Designing a minibinder against a Zf-RVT domain-containing protein

The site on this Zf-RVT domain-containing protein from Cephalotus follicularis poses a mixed chemical problem. Aromatic and aliphatic side chains, which favor burial, lie beside lysines and arginine, whose charges need water or a polar partner.

Target sequence: MRIPKHAFILWLALCRAHKTMDKLVAVGVLQSDLCAFHCGERESLEHLFFQCPFSAFIWKEVLGKCNISRPGLLWWEDVQWMTRHTKGNNFPASLRKLALAAAVYHIWLERKRRCFKNSFLPPQEIVREVGFDVAGKLANSKGIQNSERHNSLCVNWGIP

Starting 64-residue minibinder: SEEKRRRFREFLRTDEAKNFENFVRFLRSLGVKMSEEDIRFYFENAPEALENPEGEEPFVDDIL

Structure prediction before any mutation:
Amino acid sequence: MRIPKHAFILWLALCRAHKTMDKLVAVGVLQSDLCAFHCGERESLEHLFFQCPFSAFIWKEVLGKCNISRPGLLWWEDVQWMTRHTKGNNFPASLRKLALAAAVYHIWLERKRRCFKNSFLPPQEIVREVGFDVAGKLANSKGIQNSERHNSLCVNWGIP
Amino acid sequence: SEEKRRRFREFLRTDEAKNFENFVRFLRSLGVKMSEEDIRFYFENAPEALENPEGEEPFVDDIL
């Protein structure tokens, strides 16, 4: 179960391929590596996913929608945690996989919008965008075992 | 097919692949029916994907 654009951007993050501000300063493209979300910190991959207050809020809200009560971890720790707790094709596992990819995708898109366009979304709208994409994918999927649906998760994501 | 994948990889190494219209035209020549909006998404993220050895295969997989 995957949304192609989300999975692609997540894969780039797993390969540490995103052109974050720290990398762009290192090669002389930019003079400042300050985070595009204006938190006052430097942007690295680890800051973007999910140490920045902007992305930390989004990721914590998304985790809460998955019934996971914790803050974001350092990138590699969060990836390892999610890998250990998203095994299989059951509904909660599929939801968590989609949610991680959607969060990474929408945070990256917003970061690019703030760098290159005259528009921005508040973090609450990013959470809503994640919710729409994940719920839409699951609502149209025939590969999910309905016997394992959890009423609380369906309520959190607005899935009938 | 492996032939389309090989041709696409070779195209990606050319300067013509850095122009959006050429990128779309080449994909159409391979029979790719993806919308221009989706092609633009991949085109704009191509540098990140192709500068990483592990990024090219998912990039090619998603498009073809």
């Amino acid at each position: 179960m995957r949304i192609p654009k989300h999975a692609f951007i997540l894969w780039l993050a797993l390969c540490r391929a995103h052109k974050t501000m720290d990398k762009l300063v290192a090669v002389g493209v930019l003079q400042s590596d300050l985070c595009a979300f204006h938190c006052g910190e430097r942007e690295s991959l680890e800051h973007l996913f999910f140490q920045c207050p902007f992305s930390a809020f989004i990721w914590k809200e998304v985790l809460g929608k998955c019934n996971i009560s914790r803050p974001g971890l350092l990138w590699w720790e969060d990836v390892q945690w999610m890998t250990r707790h998203t095994k299989g094709n059951n509904f909660p596992a599929s939801l968590r996989k989609l949610a991680l990819a959607a969060a990474v995708y929408h945070i990256w898109l917003e970061r690019k919008r703030r760098c290159f366009k005259n528009s921005f979304l508040p973090p609450q709208e990013i959470v809503r965008e994640v919710g729409f994409d994940v719920a839409g994918k699951l609502a149209n999927s025939k590969g999910i075992q309905n016997s394992e649906r959890h009423n609380s998760l369906c309520v959190n994501w607005g899935i009938p | 097919s492996e032939e389309k994948r090989r041709r696409f990889r070779e195209f990606l190494r050319t300067d013509e692949a850095k122009n959006f219209e050429n990128f779309v035209r080449f994909l159409r020549s391979l029979g790719v029916k993806m919308s221009e909006e989706d092609i633009r998404f991949y085109f704009e993220n191509a540098p990140e994907a192709l500068e990483n050895p592990e990024g090219e295969e998912p990039f090619v997989d998603d498009i073809l």

All structures and binding outcomes here come from computation, and none has been measured. Each design adds substitutions to the template, meaning the best binder so far.

1. Is the R13Y, E54R design predicted to bind better than the template, worse, or the same? About the same, so neither substitution is kept. Binder position 13, in helix 1, makes no steady target contact with either side chain. In helix 4, Glu54 rests against target Trp11, whereas Arg54 finds no lasting partner. Binder Asn52 also loses its hydrogen bond to the target's Cys15 backbone, at no apparent net cost.

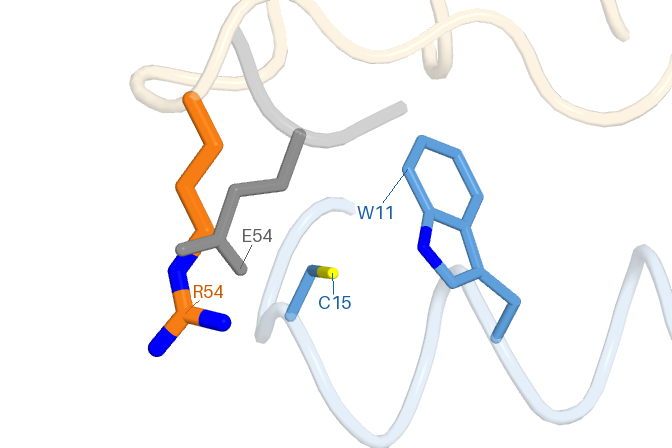
E54R is shown with target Trp11 and Cys15, the old side chain in gray, the new in orange and the target residues in blue. The close-ups each come from a single predicted structure, whose polar contacts are dashed; the discussion ignores those that don't recur across predictions.

2. What is the verdict on N52Y with P58L? Neutral, by prediction, and the template stays. In the binder's loop, Tyr52 gives up the hydrogen bond to target Cys15, keeps Ala17 and reaches Trp11. In helix 4, Leu58 adds target Phe8 to proline's contact with Trp11. Extra packing may offset the lost bond.

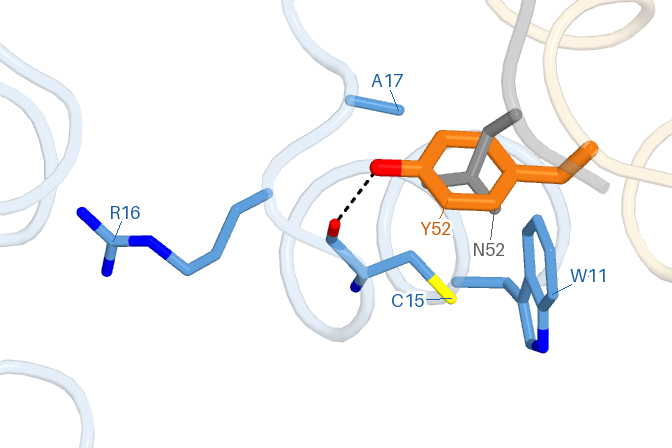
N52Y is shown with target Trp11, Cys15, Arg16 and Ala17.

3. True or false: E54R with P58A weakens binding? False; predicted binding strengthens, and this becomes the template. Binder Arg54 lies against target Trp11 and adds a backbone hydrogen bond to it, while Ala58 meets target Phe8 instead of Trp11. Binder Glu48 gains target Trp108 and a salt bridge to Lys112, though binder Asn52 loses contacts. Since E54R brought no gain in design 1, it may need the small alanine nearby.

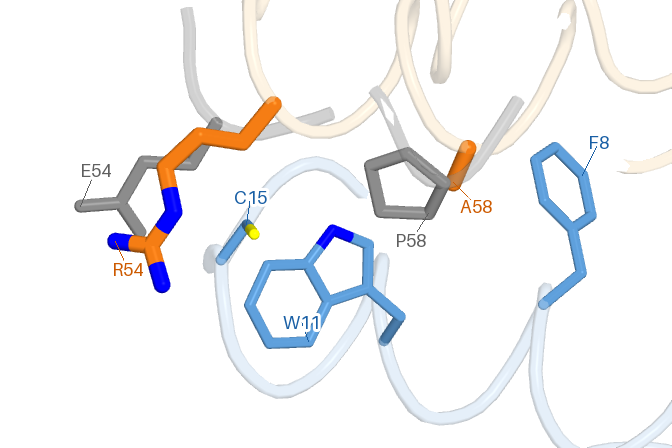
E54R and P58A are shown with target Phe8, Trp11 and Cys15.

4. Is F41N with E44R an improvement or a regression? A large predicted regression, so both are dropped. In the template's helix 3, Phe41 nestles among target Lys5, Phe8, Ile9 and Tyr105, and Glu44 pairs with target Lys117. The variant cannot be placed reliably. Losing the ring and reversing the charge are both plausible causes.

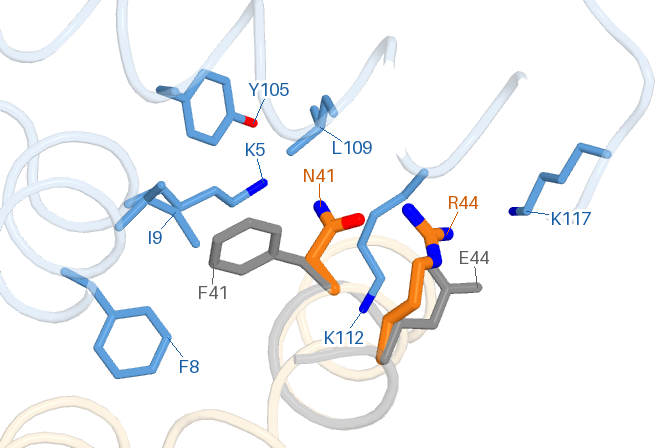
F41N and E44R are overlaid on the template's pose, with target residues including Phe8, Tyr105 and Lys117.

5. Should N45Q and R54M go into affinity maturation? They are optional; computed binding hardly moves, and the template stays. In helix 3, Gln45 trades asparagine's hydrogen bond to target Trp108 for contact with Phe8. Binder Met54 keeps arginine's interactions with target Trp11 and adds Cys15, suggesting that a positive charge is not essential here.

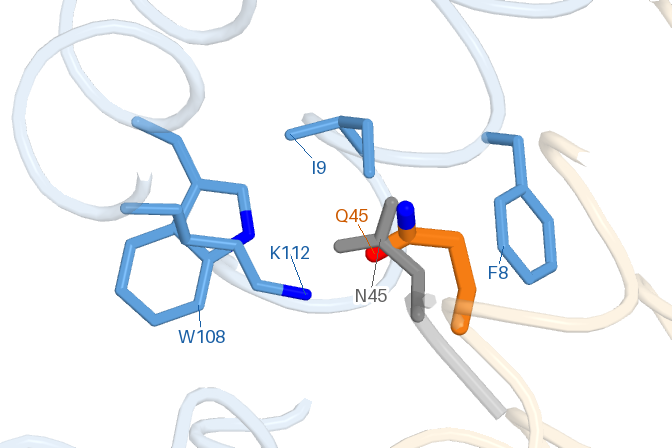
N45Q is shown with target Phe8, Ile9, Trp108 and Lys112.

6. Does A49L with R54I bind better, worse, or the same? Far worse in the prediction, and neither is kept. The template's Ala49, in helix 3, touches target Phe8, and its Arg54 lies on target Trp11. No dependable bound arrangement emerges for the variant. Leucine may crowd the interface, or the branched isoleucine may suit helix 4 poorly.

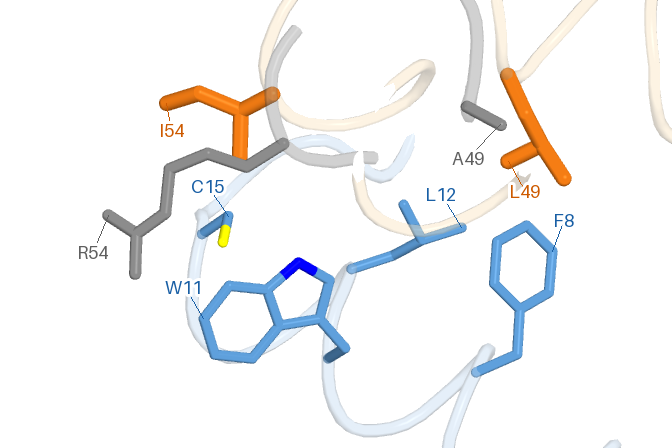
A49L and R54I are shown with target Phe8, Trp11, Leu12 and Cys15.

7. What is the verdict on E48L with A58F? Strongly detrimental to predicted binding, so the template stands. Binder Leu48, in helix 3, keeps target Lys19 and gains Leu12, but loses Ala17, His18, Trp108 and the Lys112 salt bridge. Binder Phe58 reaches beyond target Phe8 to Arg2, Ala7 and Trp11. The lost charge may outweigh this wider packing, or the ring may disturb the fit.

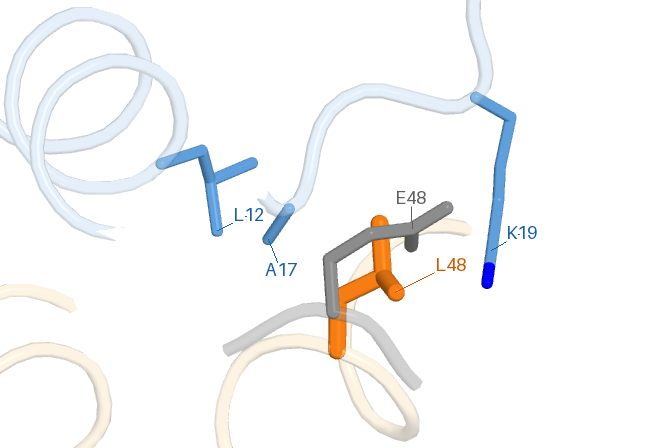
E48L is shown with target Leu12, Ala17 and Lys19, the old binder overlaid on the new pose.

8. True or false: R54E with F59M makes a weaker binder? True; modelled binding is much weaker, and both are discarded. In helix 4, Glu54 retains arginine's interactions with target Trp11, and Met59 touches target Phe8 as phenylalanine does. The contacts do not explain the drop.

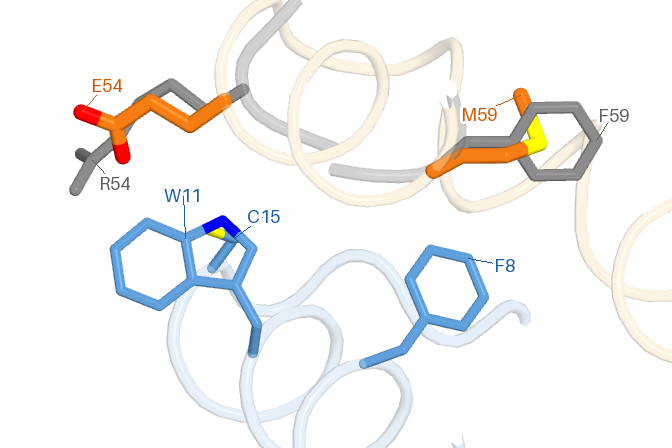
R54E and F59M are shown with target Phe8, Trp11 and Cys15.

9. Is N52K with A58Y an improvement or a regression? A severe predicted regression, and neither carries forward. The template's Asn52 only grazes target Cys15, while its Ala58 sits against target Phe8. The variant's placement is uncertain. Tyrosine may be too bulky, or lysine may be unwelcome beside a positively charged surface.

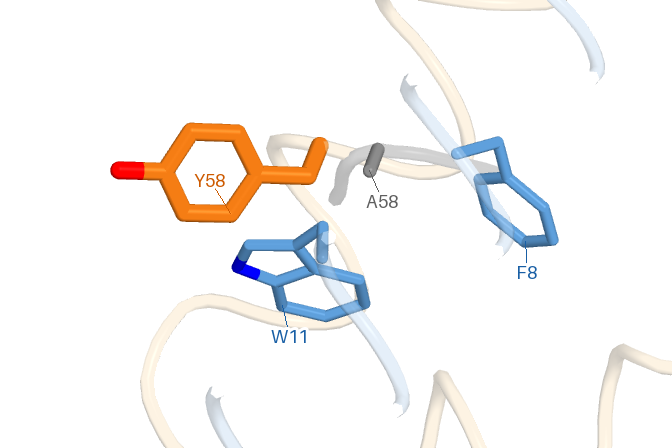
A58Y is shown with target Phe8 and Trp11.

10. Do E51K and R54E belong in affinity maturation? No; they are predicted to undermine binding badly. In the template's loop, Glu51 forms a salt bridge with target Lys19, which a lysine would probably repel. The variant has no trustworthy pose, however, and replacing binder Arg54 beside target Trp11 may also contribute.

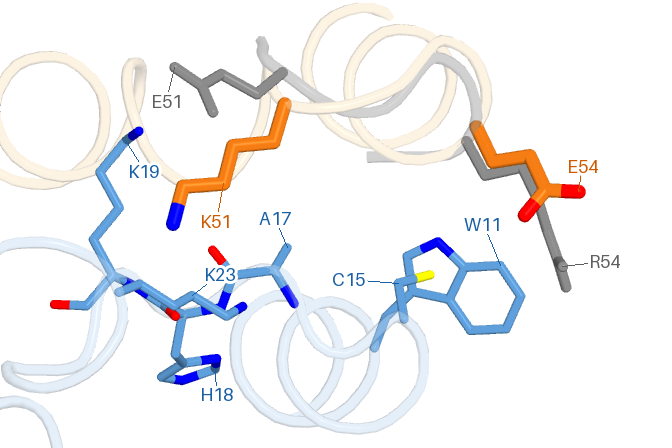
R54E and E51K are overlaid on the template's pose, with target residues including Trp11, Cys15 and Lys19.

11. Is D38P with F59M better, worse, or the same? Far worse by computation, so the template stays. Its Asp38, in helix 3, pairs with target Lys5, and its Phe59 meets target Phe8; the variant's contacts cannot be assigned reliably. Proline removes the charge and may distort the helix. F59M also appears in design 8, so it may share the blame.

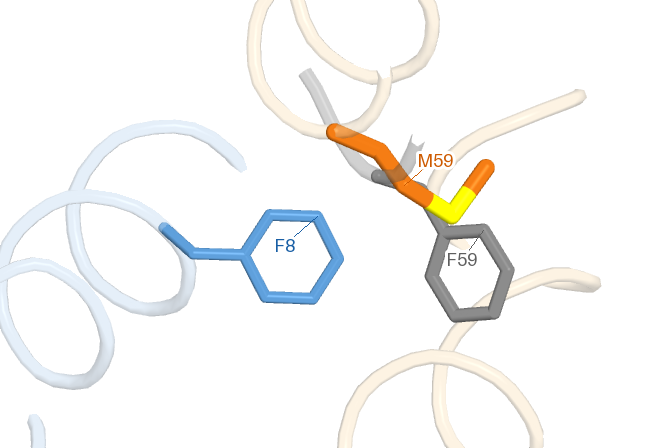
F59M is shown with target Phe8.

12. What is the verdict on F41W with A58V? Highly detrimental in the model, and both are dropped. The template's Phe41 and Ala58 both contact target Phe8, and enlarging them leaves no convincing docked structure. Tryptophan may overfill the space by target Ile9 and Tyr105, while valine favors a helix less than alanine does.

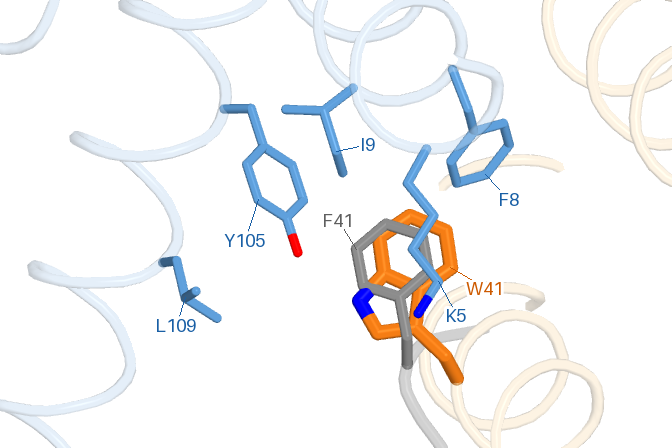
F41W is shown with target Lys5, Phe8, Ile9, Tyr105 and Leu109.

13. True or false: E48D with E51D weakens binding? False; it is predicted to bind more strongly and becomes the template. Binder Asp48 stays against target His18 and Lys19 but gives up Ala17, Trp108 and Lys112. Binder Asp51 preserves the salt bridge to target Lys19. The binder's Ala49 now meets target Leu12, and its Asn52 meets target Ala17, so the shorter acids may allow a closer fit.

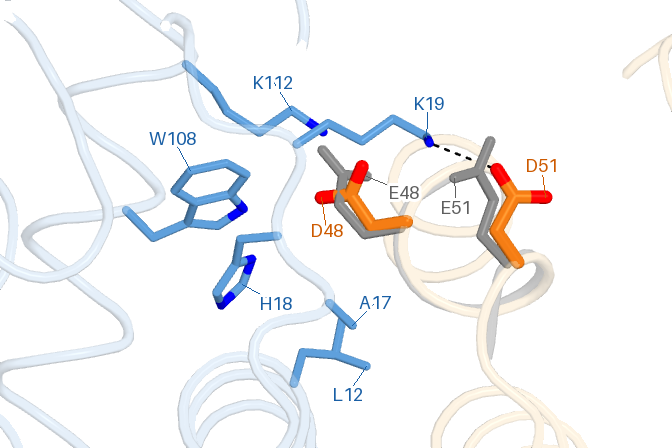
E48D and E51D are shown with target residues including His18, Lys19, Trp108 and Lys112.

14. Is N45S with P47A an improvement or a regression? A predicted improvement, and both enter the template. Binder Ser45 touches target Phe8 in place of asparagine's hydrogen bond to Trp108. Binder position 47 only brushes target Lys19 either way, but the neighboring Asp48 gains a hydrogen bond to that lysine's backbone. A smaller side chain or the removal of proline may help helix 3 settle.

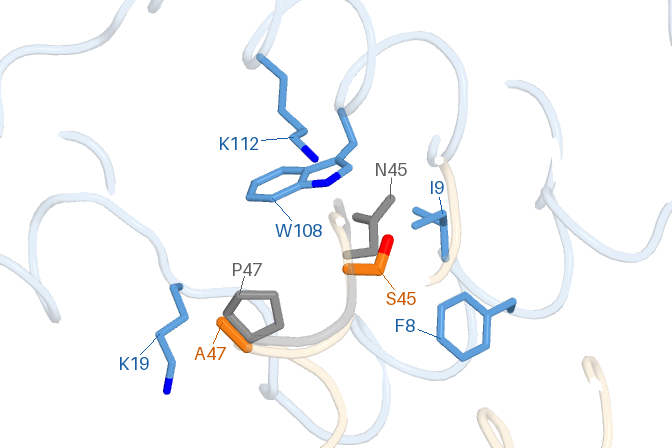
N45S and P47A are shown with target residues including Phe8, Lys19 and Trp108.

15. Should F41Q and N52L go into affinity maturation? No; expected binding falls sharply. Binder Gln41 leaves target Lys5, Phe8, Ile9 and Tyr105 for Leu109 and a hydrogen bond to Lys112. Binder Leu52 adds packing but loses the bond to target Cys15, and binder Asp48 loses its bonds to target His18 and Lys19. Design 2 tolerates losing the Cys15 bond, which makes the missing ring the likelier cause.

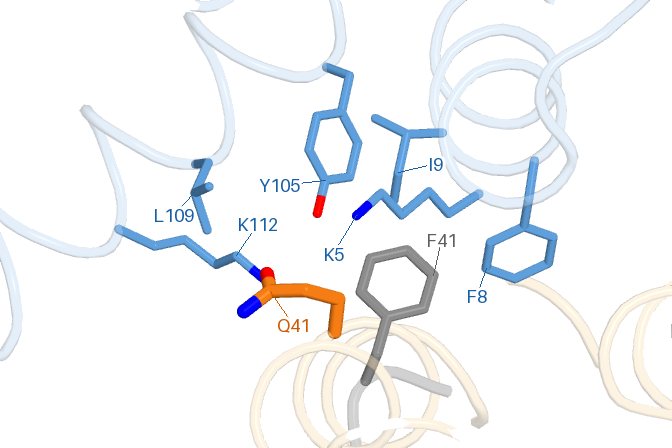
F41Q is shown with target residues including Phe8, Tyr105, Leu109 and Lys112.

16. Is F8L with R54E better, worse, or the same? Worse, by prediction, and neither is kept. The binder's own Phe8, in helix 1, has no stable target contact, nor does its replacement. Binder Glu54 keeps arginine's contacts with target Trp11 and Cys15. Elsewhere, binder Asp48 loses its hydrogen bond to target His18, and binder Ala49 shifts from target Leu12 to Phe8. Either substitution could be acting indirectly.

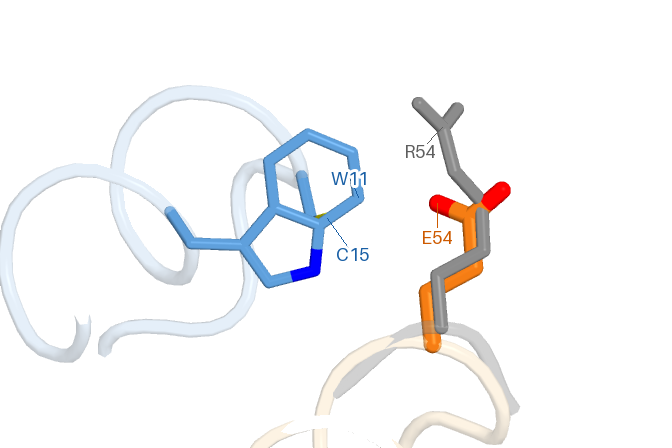
R54E is shown with target Trp11 and Cys15.

The best binder overall is design 14, which carries N45S, P47A, E48D, E51D, E54R and P58A. It is predicted to bind far better than the start, with a confidently modelled interface.

Final sequence: SEEKRRRFREFLRTDEAKNFENFVRFLRSLGVKMSEEDIRFYFESAADALDNPRGEEAFVDDIL

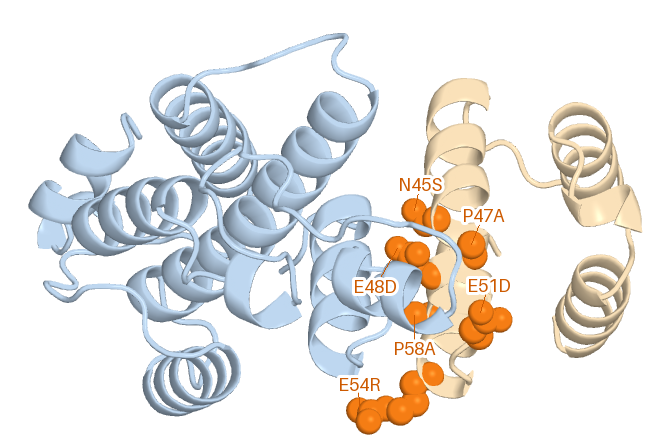
The final complex is shown with the target in pale blue, the binder in pale orange and side chains that differ from the start as orange spheres.

The predictions favor a binder that covers target Phe8 and Trp11 with helices 3 and 4. Binder Phe41 appears central, with Tyr42 and Phe59 adding aromatic packing and small residues fitting at 45, 49 and 58. Around these, binder acids meet target bases: Asp38 with Lys5, Asp51 with Lys19, and Asp62 with Arg2. Binder Asp48 hydrogen-bonds to target His18 and the Lys19 backbone. Binder position 54 suits a long side chain against target Trp11, either arginine or possibly methionine.

The predictions disfavor designs that replace binder Phe41 or Phe59, remove the acids at 38, 48 or 51, enlarge Ala49, or restore Glu54. Aromatics and valine at 58 also accompany large losses, although leucine is tolerated on the starting template. Because every substitution comes paired with another, each of these preferences remains an inference.